# Mutating a nanobody against a nuclear transport factor 2 family protein

The target, a nuclear transport factor 2 family protein from Flavobacteriaceae (possibly one domain of it): MNPKKVLAKKYFIAFHNGNINEVHSYLTEDCMVQYGIEKPIKAREFFKQTAVMISTLKFETRNFYTSPNSNKVLVDFSYTTPNTEKDTSKTIDAIDIISFDRNNKIKNITVIPNQ

The starting nanobody: QVQLQESGGGLVQAGGSLRLSCAAAGRTSSILIVGWFRQAPGKEREFVGTMPWSGSSTYYADSVKGRFIISRDNAKNTVYLQMNSLKPEDTAVYYCAATEYGPLLSYNADYWGQGTQVTVSS

Backbone model:
């Protein structure tokens, strides 16, 4: 099994369970997160700011993709908003692009929502 | 489309309290996450706290945890920031922000208010 694919799965599970110490164990110190076309921010700041979103949304992982000699793993997933009095839940498809350094630590995460 | 308007800023002595209001108008049922940010002179915009538009879970920056409380009045489509035990370091323009689908971040929100000044004197 590609070790980057295994690490991406572990990261994704830790992230969606809110296990923040475990999440940071998979990252470089200077890991960056980019949401869509927005300015990248440090991963430590991203996880602080998104904690409520993670607790509010339900996530479903579909597949993990990579190719030989790639330093990237693509994650096909969705997240679902809760039902409310005035709105039914919505499911948004998204891709994470997870990039690794030479030491198999995550150095960059790009989140591409299908909106 | 959503419009956000902050109010309630002003001058207060250290140790005092203020409550900021953020009135939301338009298609407010589309809001997923709402929150507060602040920007002090010469500094980057800083996360203060967030909550879901529907529900009650909240998350706060470490610098304000235990002192600031976000709440919501659904009947008025209004989100509040109760600021207690204010310090001079809390002096900033405070912004209300909301997002419909994605994360609410210092540089990523679908809607921003115009801001309200809070000044804490020592």
């Amino acid at each position: 099994m590609n070790p980057k694919k295994v690490l991406a799965k572990k990261y994704f599970i830790a992230f969606h369970n809110g296990n923040i110490n475990e999440v940071h164990s998979y990252l470089t110190e200077d890991c960056m997160v980019q949401y869509g076309i927005e300015k990248p921010i440090k991963a430590r700041e991203f996880f602080k700011q998104t904690a409520v979103m993670i607790s509010t949304l339900k996530f479903e992982t579909r597949n993990f993709y990579t190719s030989p000699n790639s330093n990237k793993v693509l994650v096909d997933f969705s997240y679902t908003t809760p039902n409310t009095e005035k709105d039914t839940s919505k499911t948004i498809d998204a891709i994470d692009i997870i990039s690794f350094d030479r030491n198999n630590k995550i150095k960059n995460i790009t989140v591409i929502p299908n909106q | 489309q959503v419009q956000l308007q902050e109010s309630g800023g002003g001058l207060v002595q250290a140790g005092g309290s203020l409550r900021l209001s953020c009135a939301a108008a338009g298609r407010t049922s589309s809001i997923l996450i709402v929150g507060w940010f602040r920007q002090a002179p010469g500094k980057e915009r800083e996360f203060v706290g967030t909550m879901p538009w529907s529900g009650s879970s909240t998350y706060y920056a470490d610098s304000v945890k235990g002192r600031f409380i976000i709440s919501r009045d659904n009947a008025k489509n209004t989100v509040y920031l109760q600021m207690n035990s204010l310090k001079p370091e809390d002096t900033a323009v405070y912004y209300c922000a909301a997002t419909e689908y994605g994360p609410l971040l210092s540089y990523n929100a679908d809607y921003w208010g115009q801001g309200t000044q809070v000044t804490v004197s020592s």

The site centres on a target helix carrying F46, Q49, V52 and M53. Around it lie the strand residues Y35, Y79 and I92, and loops bearing E38, K39, I41, T81, D87 and K90. Both chains are numbered sequentially, without an antibody numbering scheme.

All structures and binding effects here are computed, not measured, and may be mistaken. Each variant is built on and compared with the best design so far, called the template.

## I33G

What happens when CDR1 residue 33 becomes glycine? I33G is expected to hurt badly. Isoleucine rests against the target's M53, whereas the variant has no reliable placement. Glycine removes that hydrophobic contact and may also loosen the loop.

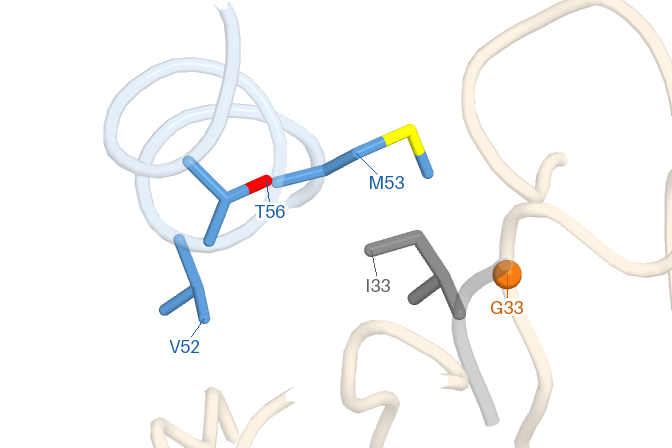
I33G beside target V52, M53 and T56, with the old side chain in gray, the new one in orange and target residues in blue. Each close-up shows one of several predicted models, with close polar atoms joined by dashes; only those that persist from model to model count as bonds in the text.

## L104M

How does methionine fare at CDR3 position 104? L104M underperforms by a wide margin in silico. Leucine only grazes the target's Q49, yet the variant cannot be docked with confidence. So faint a contact does not explain the loss.

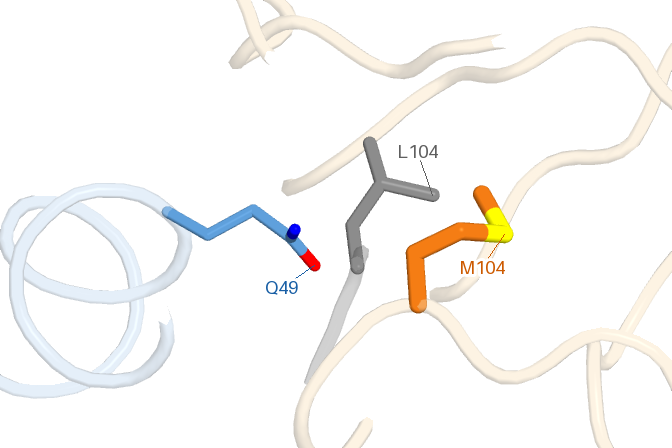
L104M with target Q49.

## N108Y

What does tyrosine do at CDR3 position 108? N108Y is expected to enhance affinity, and it becomes the template. Asparagine meets only the target's E38, while tyrosine also reaches target Y35. Next door, the binder's Y107 gains contact with target E38 and K39. The larger ring probably fills space along this edge of the site.

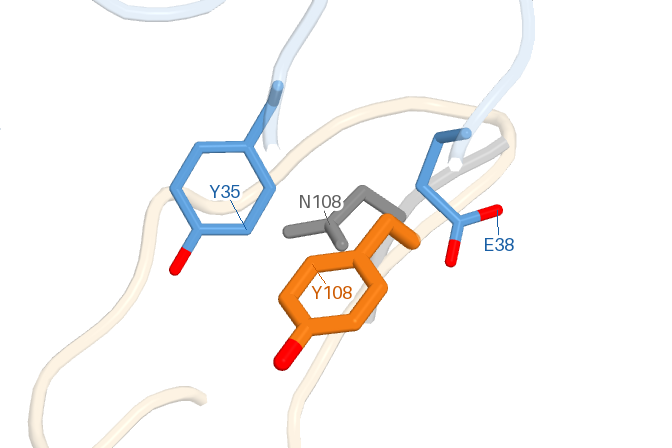
N108Y with target Y35 and E38.

## Y107E

What follows from glutamate at CDR3 position 107? With Y107E, the modelled interaction gets much weaker. Tyrosine lies across the target's E38, K39 and I41, but glutamate merely brushes E38, and the binder's L105 loses target Q49. In this template, the acid seems to give up the ring's packing without finding a charged partner.

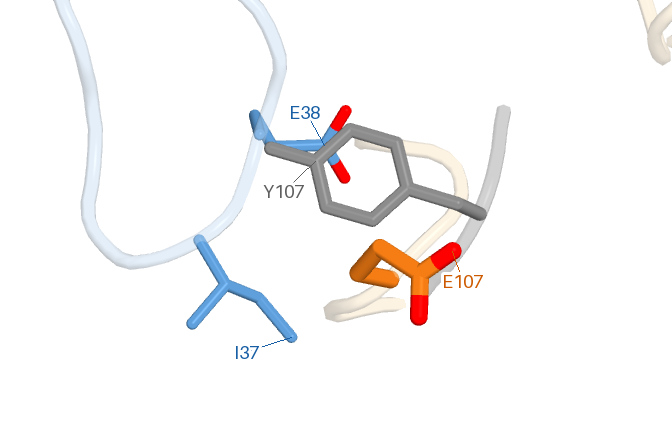
Y107E with target I37 and E38, the old binder superimposed on the new pose.

## S29D + I33P + L104K

How do these CDR1 and CDR3 mutations work together? S29D + I33P + L104K is predicted to destabilize the complex severely. In the template, S29 touches target K86, I33 covers target V52, M53 and T56, and L104 skims target Q49. The variant finds no dependable binding mode. Proline could distort CDR1 and either new charge could be poorly placed, but the effects cannot be separated.

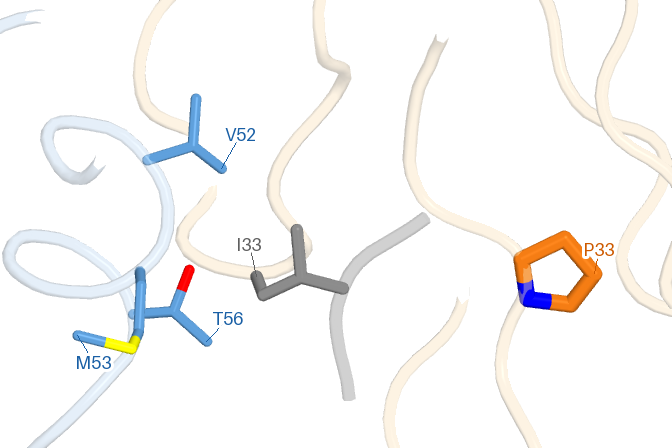
I33P with target V52, M53 and T56, the variant superimposed on the earlier design's pose.

## L105Y

What about tyrosine at CDR3 position 105? L105Y is expected to reduce affinity sharply. Leucine sits against the target's F46 and Q49, and with tyrosine the placement becomes uncertain. The larger ring may not fit among the neighbours it has in this template.

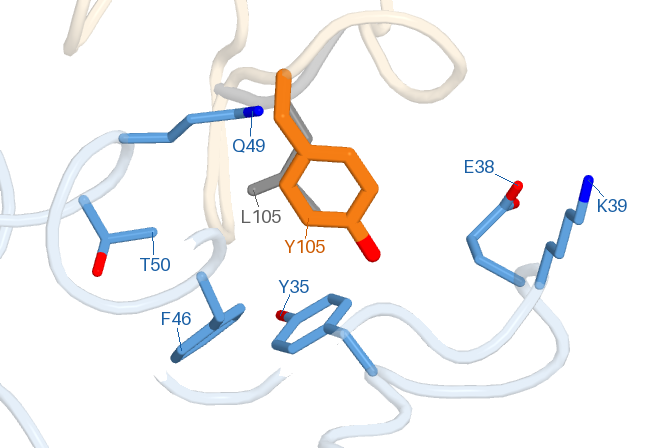
L105Y with target Y35, E38, K39, F46, Q49 and T50.

## I33V + L105Y + Y107E

What results when these three mutations are combined? I33V + L105Y + Y107E greatly outperforms the template in silico and replaces it.

Y105 keeps leucine's contacts with target F46 and Q49 and adds Y35, I41 and T50, a largely aromatic and hydrophobic patch suited to a ring. E107 leaves target E38, stays against I41 and forms a salt bridge with K39. V33 holds target V52 and M53 but releases T56. Elsewhere, the binder's P103 trades target M53 for F46, its T99 picks up M53, and its Y59 loses target A51.

L105Y and Y107E each do poorly alone, so their effects depend on context. Perhaps shrinking residue 107 or 33 makes room for the ring at 105, but no single mutation can take the credit.

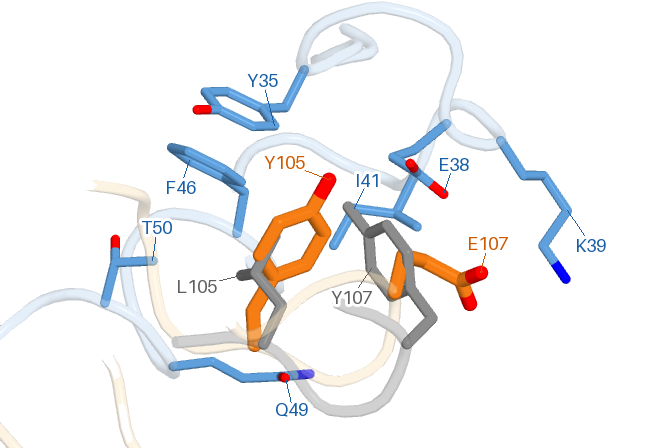
L105Y and Y107E with target Y35, E38, K39, I41, F46, Q49 and T50.

## L32I

How does isoleucine compare with leucine at CDR1 position 32? L32I leaves predicted affinity about the same, so the template stands. Both side chains lean on the target's T81 and P82, which suggests that either shape suits this spot. The binder's T99 loses target M53 at no evident cost.

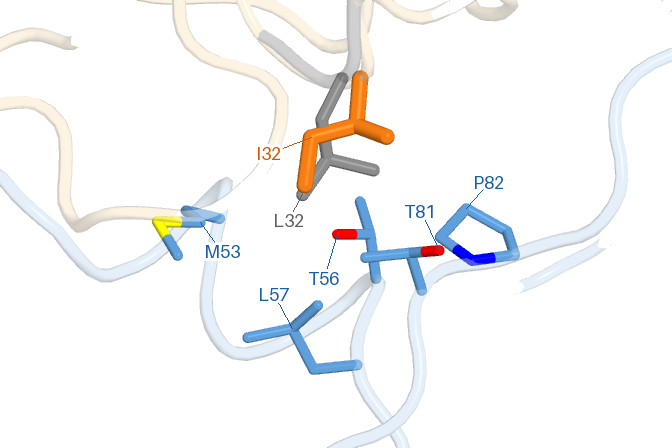
L32I with target M53, T56, L57, T81 and P82.

## Y59L

What does leucine do at CDR2 position 59? With Y59L, the modelled interaction holds steady, and the mutation is not kept. Tyrosine lies along target K48, while leucine turns to target V52. The binder's D62 gains a salt bridge with K48, its E107 loses the one with target K39, and its R27 moves away from the like charge of target K90. These exchanges may roughly cancel.

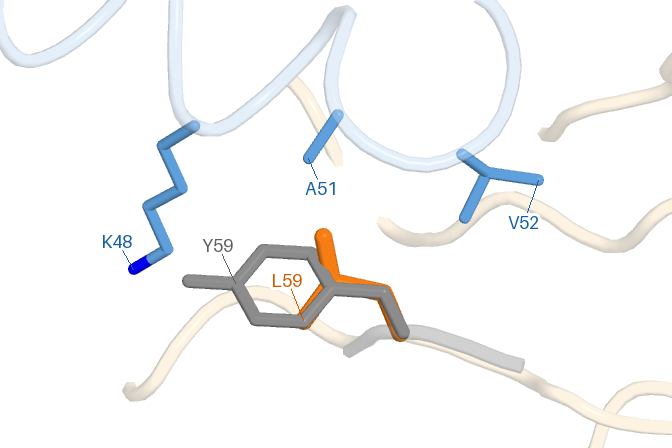
Y59L with target K48, A51 and V52.

## Y101R

What is the effect of arginine at CDR3 position 101? Y101R performs about as well as the template in silico and is not adopted. The ring's contacts with target K90 and I92 disappear, but the backbone hydrogen bond to target Y79 survives. The main chain may matter more here than the side chain.

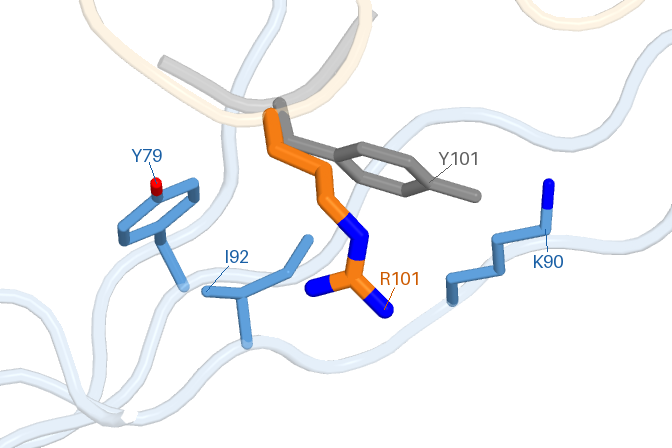
Y101R with target Y79, K90 and I92.

## S29R

And arginine at CDR1 position 29? S29R is expected neither to help nor to hurt, so serine stays. Serine hydrogen-bonds to target D87. Arginine instead touches target E85 and T88, with a salt bridge to E85 and a backbone hydrogen bond to T84. Meanwhile, the binder's R27 and S30 lose their bonds to D87. One polar network appears to replace another of similar worth.

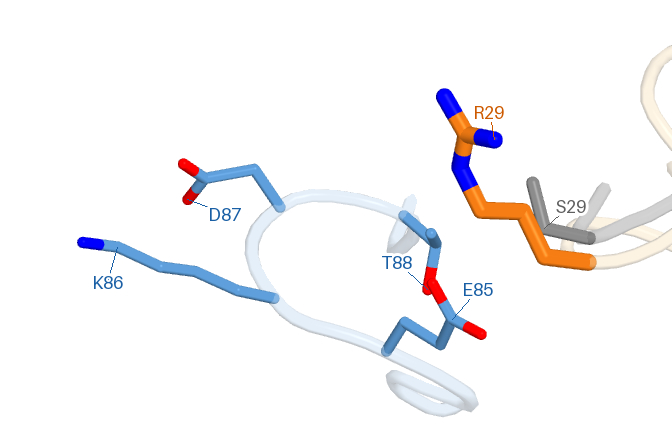
S29R with target E85, K86, D87 and T88.

## P103V

How does valine fare at CDR3 position 103? P103V is predicted to destabilize the complex greatly. Proline nestles against the target's Y35 and F46, whereas the variant yields no trustworthy arrangement. Proline stacks well on aromatic rings and restricts the backbone, and valine probably reproduces neither role.

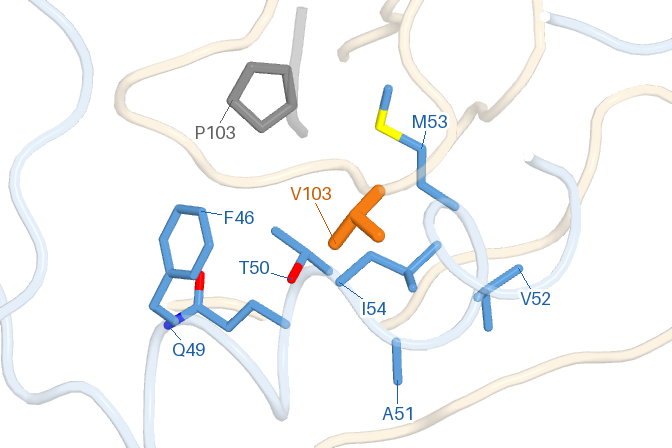
P103V with target F46 and Q49 through I54, the variant superimposed on the earlier design's pose.

## V33A

What happens with alanine at CDR1 position 33? The modelled interaction gets far weaker with V33A. Valine covers target V52 and M53, and without it the nanobody has no well-defined position. Taken with I33G, this suggests that the helix needs more hydrophobic bulk here than a methyl group supplies.

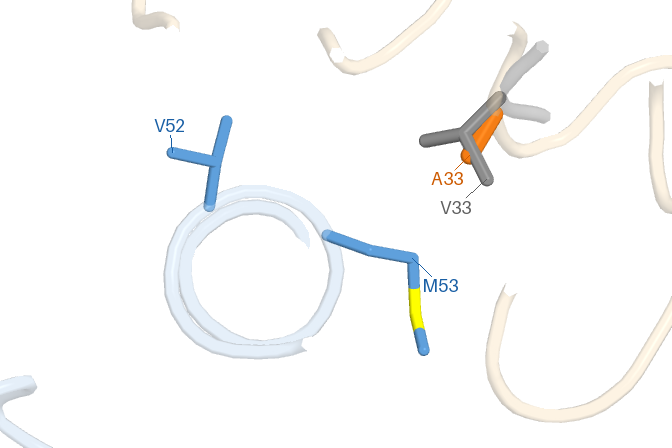
V33A with target V52 and M53.

## L32F

What does phenylalanine do at CDR1 position 32? L32F is expected to hurt considerably. The ring keeps target T81 but exchanges P82 for M53 and L57. Although the binder's Y59 gains target V52, its R27 and S29 both lose their bonds to target D87, and R27 also leaves target K90. Since isoleucine is tolerated, the ring's bulk may be displacing CDR1, with no new polar bonds to compensate.

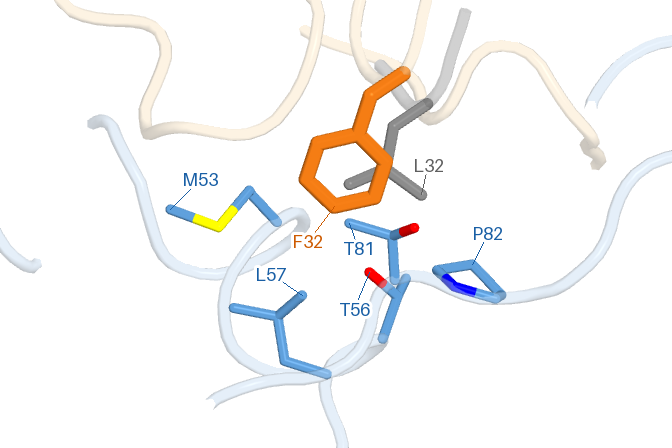
L32F with target M53, T56, L57, T81 and P82.

## L104H

How does histidine behave at CDR3 position 104? L104H falls far short of the template in silico. Leucine makes only glancing contact with target Q49, T50 and M53, but the variant's docking is unreliable. As with methionine, the contacts offer little explanation. Leucine may instead support the shape of CDR3.

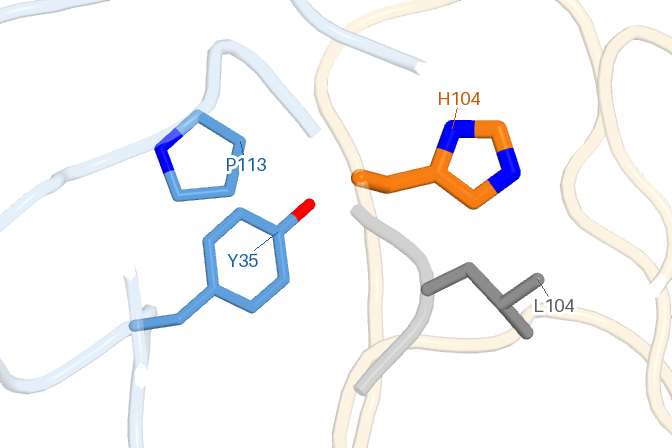
L104H with target Y35 and P113, the variant superimposed on the earlier design's pose.

## G102F + S106N + Y108A

What comes of these three CDR3 mutations? G102F + S106N + Y108A is expected to reduce affinity steeply. In the template, G102 lies just within reach of target Y35, M53 and Y79, S106 has a backbone hydrogen bond to target Q49, and Y108 touches target Y35 and E38. No convincing complex emerges for the variant. Crowding at 102 and the missing ring at 108 are plausible causes, though neither is isolated.

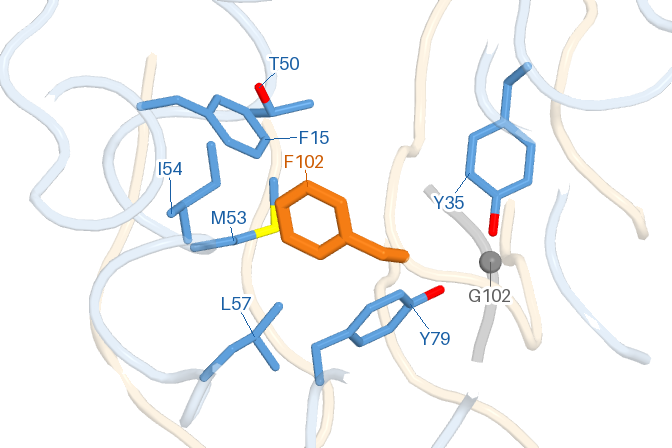
G102F with target F15, Y35, T50, M53, I54, L57 and Y79.

## P52A

What about alanine at CDR2 position 52? P52A is predicted to stabilize the complex, and it becomes the template. Proline presses on the target's V52, which alanine scarcely reaches. Reduced contact does not itself explain the gain, though a smaller, less constrained residue might let CDR2 settle more comfortably.

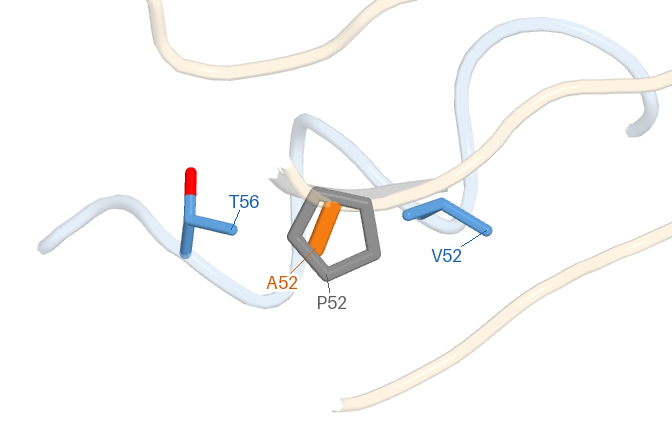
P52A with target V52 and T56.

## S57R

What does arginine do at CDR2 position 57? S57R makes little difference to predicted affinity and is not retained. Serine grazes target V52, while arginine hydrogen-bonds to target S55, and the binder's S29 gains a backbone hydrogen bond to target T84. Such bonds may add little where water competes for them.

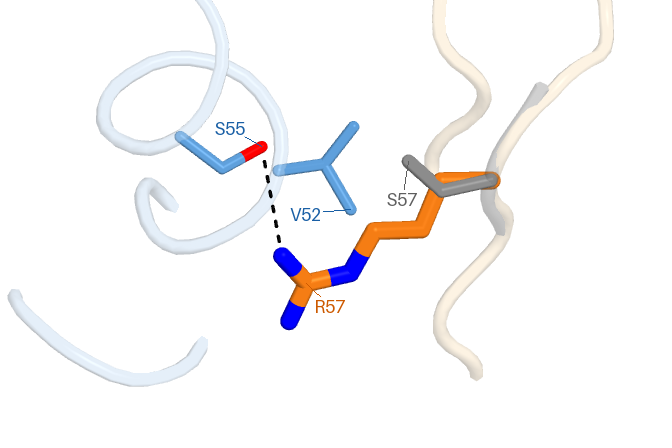
S57R with target V52 and S55.

## The final design

The best design carries I33V + P52A + L105Y + Y107E + N108Y. It far outperforms the starting nanobody in silico, and its interface is modelled with confidence.

Its sequence: QVQLQESGGGLVQAGGSLRLSCAAAGRTSSILVVGWFRQAPGKEREFVGTMAWSGSSTYYADSVKGRFIISRDNAKNTVYLQMNSLKPEDTAVYYCAATEYGPLYSEYADYWGQGTQVTVSS

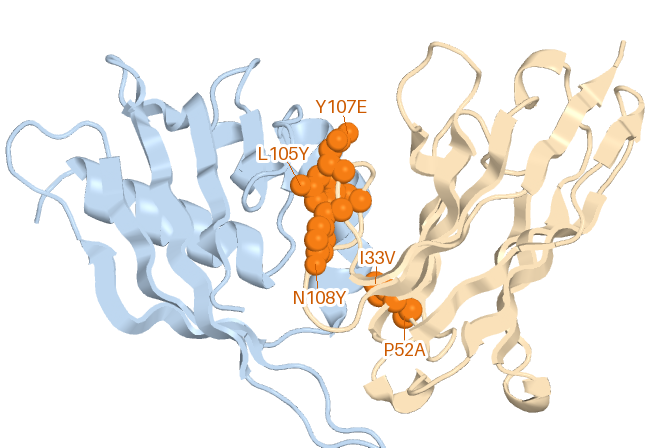
The whole final complex, with the target in pale blue, the binder in pale orange and side chains that differ from the start as orange spheres.

## What this target wants from a binder

The predictions favor an interface carried by CDR3: proline at 103 against target Y35 and F46, tyrosine at 105 across the patch spanning target Y35, I41 and F46, and tyrosine at 108 beside target Y35 and E38. Glutamate at 107 lies against target K39 and I41, although in the final model the salt bridge to K39 comes from the binder's framework E44. Y105 and E107 are favored only as a set with V33. Leucine is preferred at 104 despite its sparse contacts, and the backbones of binder residues 101 and 106 hydrogen-bond to target Y79 and Q49.

In CDR1, the predictions favor medium-sized aliphatic side chains: valine at 33 over target V52 and M53, and leucine or isoleucine at 32 against target T81 and P82. In CDR2, alanine is preferred to proline at 52. Binder positions 29, 57, 59 and 101 each tolerate the single mutation tried there, without a predicted gain.

The models argue against glycine or alanine at 33, phenylalanine at 32, valine at 103, methionine or histidine at 104, and introducing either L105Y or Y107E alone.